# Mutating a minibinder against RuvA

The target is the Holliday junction branch migration complex subunit RuvA, from unclassified Planctomycetota.

Target sequence: MYEFLRGRCARRSPARLVLDVNGVGYDLVVPAGARFADEDPLQVWTHLAVREDAHVLYGFPEQSWRDLFRLLLKVKKVGPSMAIALLSGMEPEELVECIRAGDALRLTRVKGVGRKTADQILLDLSDQLDAWDSPPSTDGTPPASADGILAVAASALVSIGFSENDARKGVEAASRKVGTEDLELLIRTALRP

Starting binder sequence: HNSSNLSPAERAFEEMVAASLAAIIPILRERIRRTKSPRRRRRLRRELRQAQYAYRRVMRKLQ

Every structure and every verdict on binding here is a prediction from a modeled interface, not a measurement.

## 1. S20→N and P26→A

In the binder's first helix, S20 rests against target I187, while P26 has no steady partner. What do S20→N and P26→A do?

In silico, this design falls far short of its parent, the best binder so far, and has no reliable placement on the target. Asparagine may be too large and polar beside I187, though removing proline could also reshape the helix. The starting binder remains the parent.

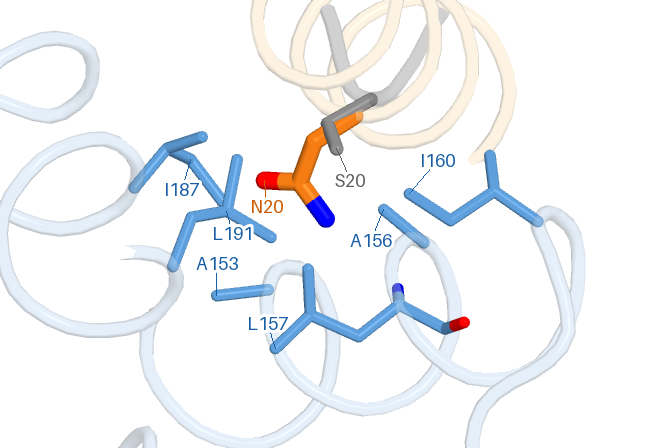
S20→N on the parent's pose, with the old side chain gray, the new one orange and target residues, including L157 and I187, blue. Here and below, any dashes link polar atoms that lie close in one sampled model; the text counts only contacts that most of the models share.

## 2. R39→E and V58→H

In the binder's second helix, R39 has no lasting contact and V58 grazes target E184 and R188. How do R39→E and V58→H fare?

The pair underperforms heavily in silico, leaves the pose uncertain and is dropped. The sparse original contacts do not explain so large a loss.

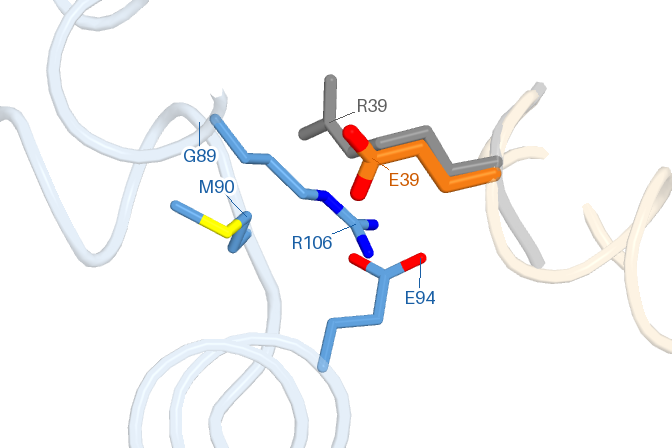
R39→E on the parent's pose, with target G89, M90, E94 and R106.

## 3. E14→S and R57→K

Binder E14, in the first helix, forms a salt bridge with target R188, and binder R57, in the second, forms one with target E184. What follows from E14→S and R57→K?

The design underperforms the parent by a wide margin in silico, with no dependable pose. Serine has no charge and lysine has less reach than arginine, so both bridges may suffer.

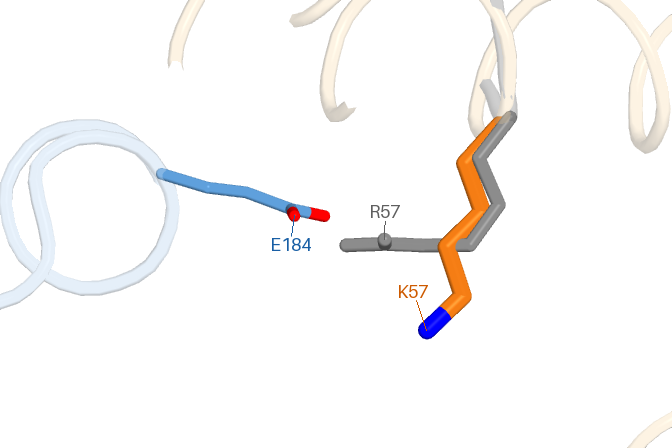
R57→K on the parent's pose, with target E184.

## 4. L28→A and A54→V

Binder L28 lies against target V152, and binder A54, on the other helix, against target E184. What happens with L28→A and A54→V?

The parent far outperforms this design in silico, and no convincing pose emerges. Alanine probably gives up hydrophobic contact, while branched valine may crowd E184 and is less suited to a helix.

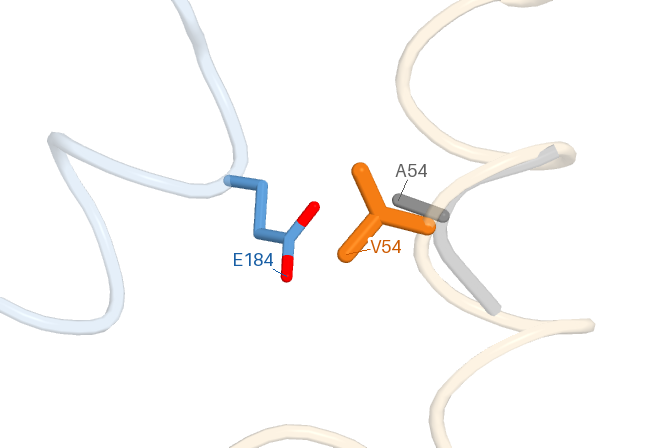
A54→V on the parent's pose, with target E184.

## 5. I24→V and A51→I

Binder I24 nestles among target V152, A156, L183 and I187, and A51 in the binder's second helix brushes L183. Where do I24→V and A51→I lead?

The design roughly ties in silico, so the parent stays. The binder sits differently, with V24 on target A32 and I51 on target P14. The tie therefore does not show that valine suits the original patch.

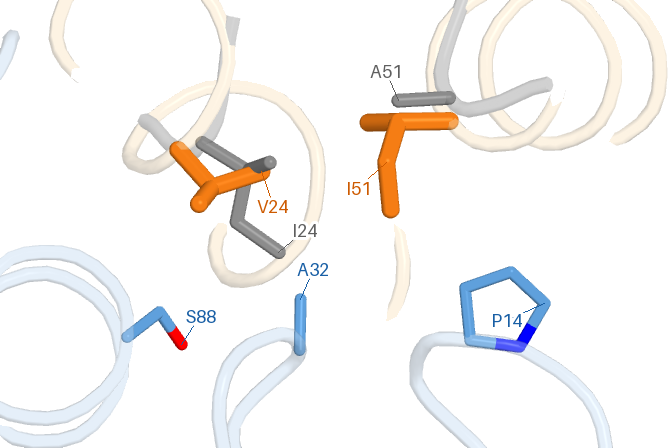
I24→V and A51→I, with the parent laid onto the new pose beside target P14, A32 and S88.

## 6. S37→K and E47→L

S37, in the binder's loop, has no steady contact, and E47, in its second helix, leans on target I149. What comes of S37→K and E47→L?

This design underperforms sharply in silico and cannot be placed with confidence. Leucine might seem a natural neighbor for I149, so the contacts offer no clear explanation.

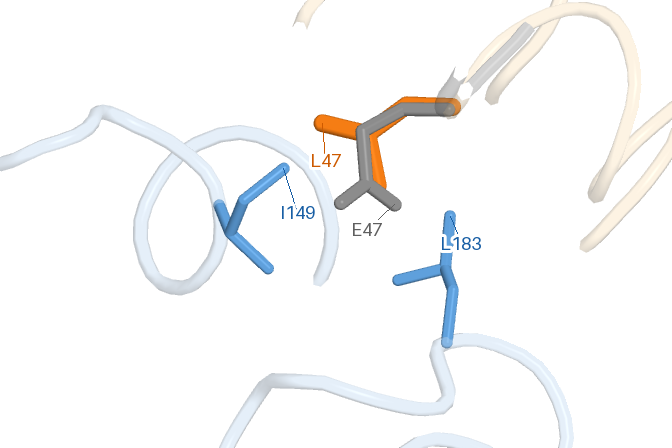
E47→L on the parent's pose, with target I149 and L183.

## 7. F13→A and R43→K

F13, in the binder's first helix, lies against target R188, L191 and R192, while binder R43 has no regular partner. How does the binder respond to F13→A and R43→K?

It underperforms in silico, and its pose is unresolved. Losing the aromatic ring, which can cover leucine and the aliphatic parts of arginines, is a plausible cause, though the mutations are not tested apart.

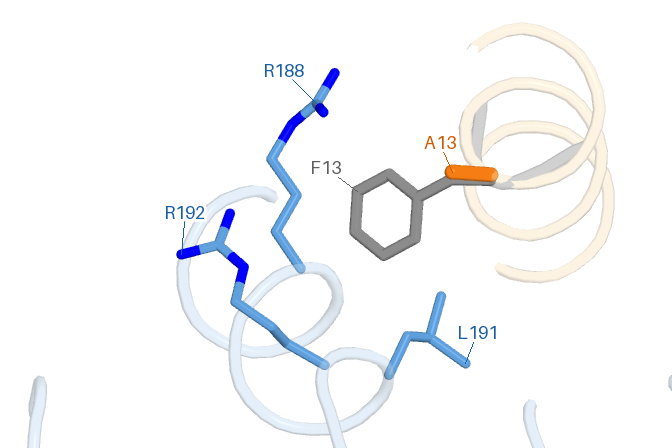
F13→A on the parent's pose, with target R188, L191 and R192.

## 8. E14→Q and V17→W

Binder E14 and V17 both meet target R188, one through a salt bridge and the other through packing. What is the effect of E14→Q with V17→W?

In silico, the design greatly underperforms and finds no trustworthy pose. Glutamine keeps glutamate's shape but loses its charge, and tryptophan may be too bulky for valine's place.

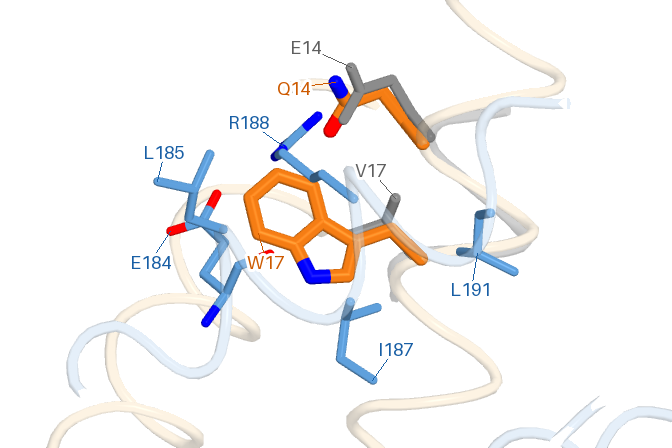
V17→W and E14→Q on the parent's pose, with target E184, I187, R188 and L191.

## 9. F13→N and R39→Y

Binder F13 covers target R188, L191 and R192, whereas binder R39 holds no steady contact. What do F13→N and R39→Y bring?

The parent outperforms this design by a large margin in silico. With no reliable pose to inspect, one likely reason is that small, polar asparagine cannot replace the ring's broad nonpolar surface.

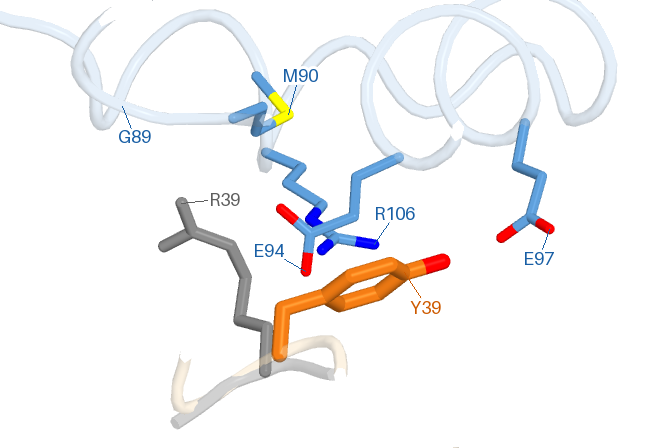
R39→Y on the parent's pose, with target M90, E94, E97 and R106.

## 10. V17→I and A19→L

In the binder's first helix, V17 presses on target R188 and A19 just reaches target I160. How do V17→I and A19→L compare?

They underperform severely in silico, leaving the placement unclear. Both add hydrophobic bulk, which suggests there is little spare room at one or both positions.

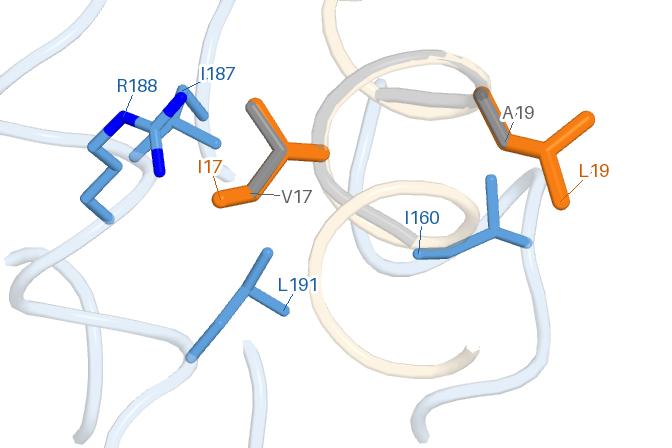
V17→I and A19→L on the parent's pose, with target I160, I187, R188 and L191.

## 11. M16→I and V17→Q

Binder M16 touches target F162 and L191, and its neighbor V17 touches target R188. What changes with M16→I and V17→Q?

The design underperforms in silico. It adopts another pose, with I16 against target V29, V56, Y58, S81 and I84, and Q17 against target A15 and V29. Branching at 16 or polarity at 17 may spoil the original fit.

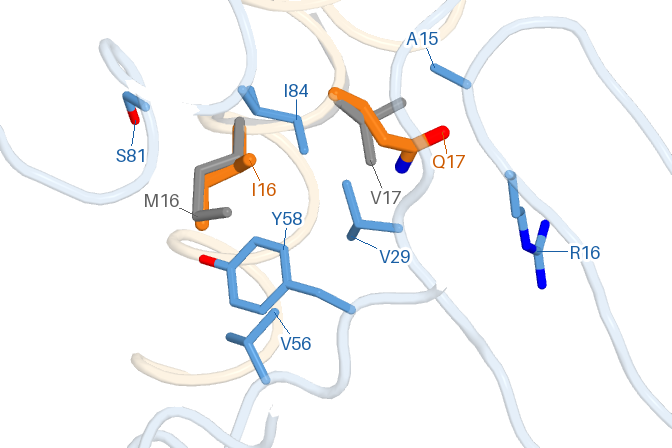
M16→I and V17→Q, with the parent laid onto the new pose beside target A15, V29, V56, Y58 and I84.

## 12. R39→H and R40→Y

Neither R39 nor R40, early in the binder's second helix, steadily engages the target. Do R39→H and R40→Y matter?

In silico the design is about level with the parent, which is retained. The pose shifts: H39 skims target G89, while Y40 meets target E94 and hydrogen-bonds to the backbone of target D147. Binder R31 also engages D147, but binder E47 leaves target I149, so gains and losses may cancel.

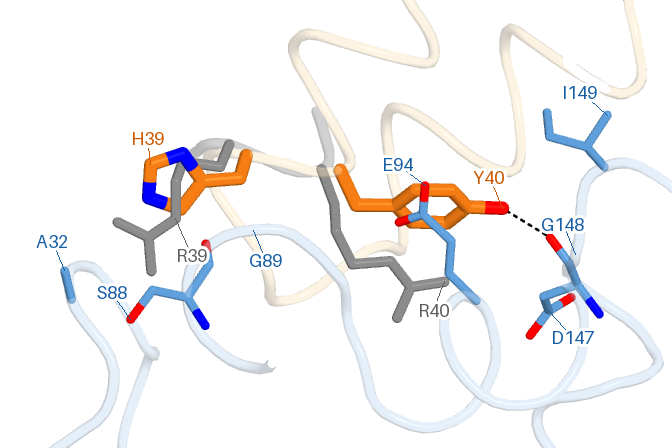
R40→Y and R39→H, with the parent laid onto the new pose beside target G89, E94, D147 and I149.

## 13. F13→L and I24→L

Binder F13 contacts target R188, L191 and R192, and binder I24 contacts target V152, A156, L183 and I187. What results from F13→L and I24→L?

The parent outperforms this design in silico, and the new pose is doubtful. Both positions stay hydrophobic, so side-chain shape probably matters at one or both.

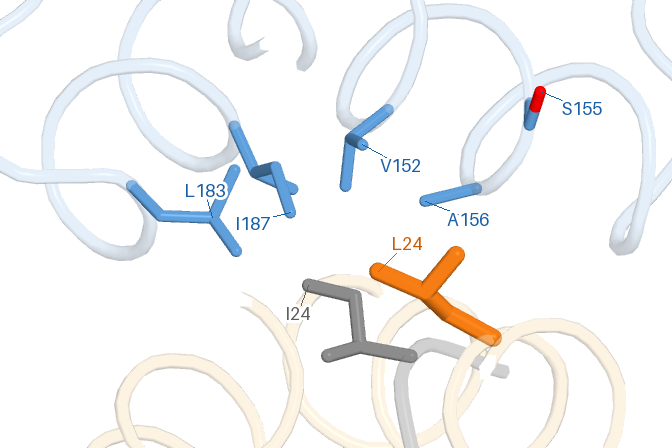
I24→L with target V152, S155, A156, L183 and I187.

## 14. S20→T and R39→Y

Binder S20 sits against target I187, and binder R39 lacks a steady partner. How do S20→T and R39→Y perform together?

This design far outperforms the parent in silico and takes its place. In a shifted pose, T20 touches target L157 as well as I187, Y39 lies against target E93 and D133, and binder I27 gains target A156.

Threonine's extra methyl group plausibly suits these nonpolar surroundings better than serine or the asparagine of design 1. Tyrosine may help too, although it does not rescue F13→N in design 9. Neither mutation can take sole credit.

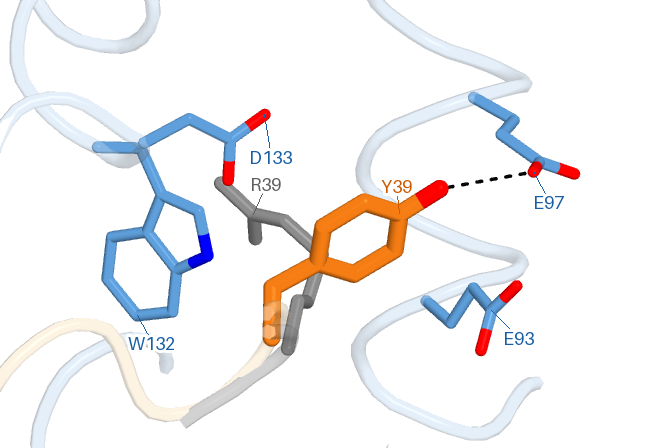
R39→Y, with the earlier binder laid onto the new pose beside target E93, E97, W132 and D133.

## 15. I24→A and K36→R

In the parent, now carrying T20 and Y39, I24 fits among target V152, A156, L183 and I187, and loop residue K36 has no steady contact. What do I24→A and K36→R do?

The design underperforms in silico and is set aside. A24 only grazes V152, A156 and L183, and R36 finds no partner. Binder T20 gains target A156 and binder L21 gains target I187, apparently too little to offset the lost isoleucine packing.

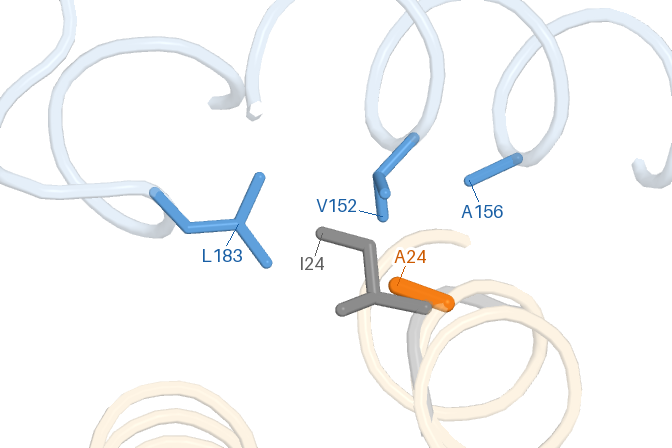
I24→A, with the parent laid onto the new pose beside target V152, A156 and L183.

## 16. M16→Q and P38→S

The parent's M16 rests on target F162 and L191, and its P38, at the start of the second helix, on target W132. What follows from M16→Q and P38→S?

In silico the design outperforms the parent, and both mutations are carried forward. The pose shifts, with Q16 keeping L191, S38 lightly touching target E39, and binder Y39 gaining target P142. The mutated positions themselves lose packing, so their contacts do not explain the gain; the overall repositioning might.

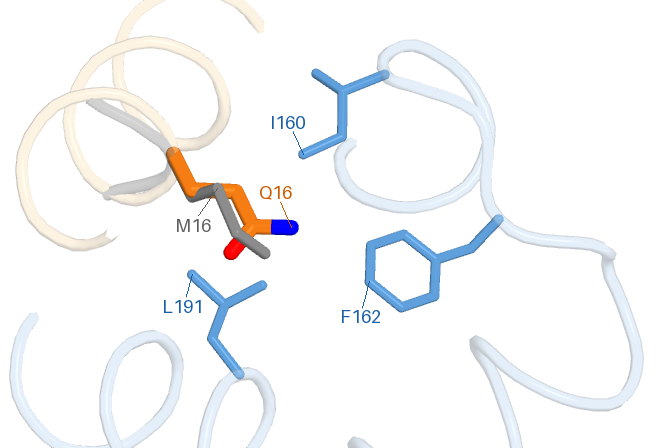
M16→Q, with the earlier binder laid onto the new pose beside target I160, F162 and L191.

## 17. F13→L and L28→V

Binder F13 still spans target R188, L191 and R192, and binder L28 meets target V152. How do F13→L and L28→V fare?

They underperform by a wide margin in silico and are not kept. L13 retains only L191, and V28 scarcely reaches V152. As the pose shifts, binder S37, S38 and Y39 hydrogen-bond to target E91, while Y39 leaves target P142. The new bonds seem unable to make up for the thinner packing.

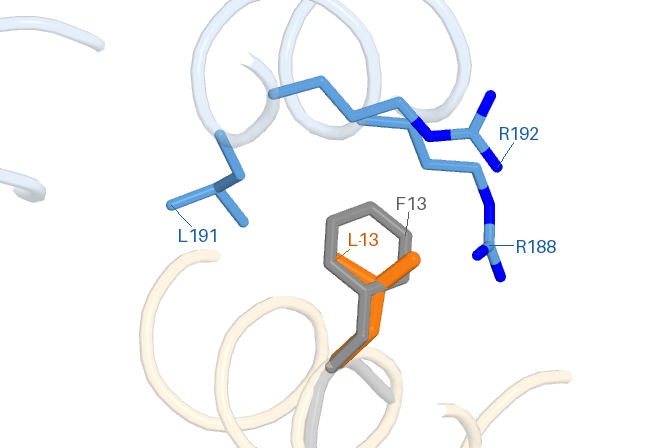
F13→L, with the parent laid onto the new pose beside target R188, L191 and R192.

## The resulting binder

Design 16 is the best overall. It carries M16→Q, S20→T, P38→S and R39→Y, far outperforms the starting binder in silico and has a confidently predicted interface.

Final binder sequence: HNSSNLSPAERAFEEQVAATLAAIIPILRERIRRTKSSYRRRRLRRELRQAQYAYRRVMRKLQ

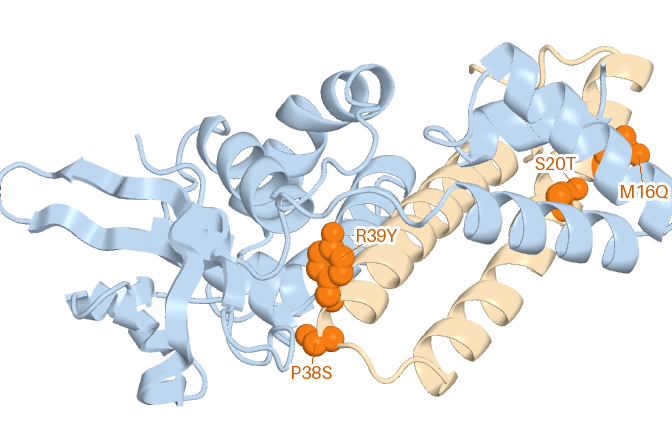
The whole final complex, with the target pale blue, the binder pale orange and the side chains that differ from the start as orange spheres.

## What this target wants from a binder

The predictions favor a first helix that fits closely against the target's helical surface around V152, A156, L157, I187 and L191. Because mutations come in pairs, each positional preference is an inference. On the binder, the favored set is an aromatic ring at 13, compact valine at 17, threonine at 20, isoleucine at 24 and leucine at 28, supported by A23 and I27. Position 16 accepts polar glutamine.

Beside this packing, the models favor keeping an acid at binder position 14 for target R188, arginine at 57 for target E184, and small alanine at 54. Serine at 38 and tyrosine at 39 belong to the favored combination, though their partners vary with the pose. In the final model, binder R43, R46, E47 and Y53 hydrogen-bond to the backbone of the target loop from D133 to A144, and binder R56 forms a salt bridge with target E93.

The predictions disfavor designs that shrink binder positions 13 or 28, cut 24 down to alanine, remove the charge at 14, or add bulk around 17, 19 and 54. They favor preserving the shape of this central packing over trading it for contacts elsewhere.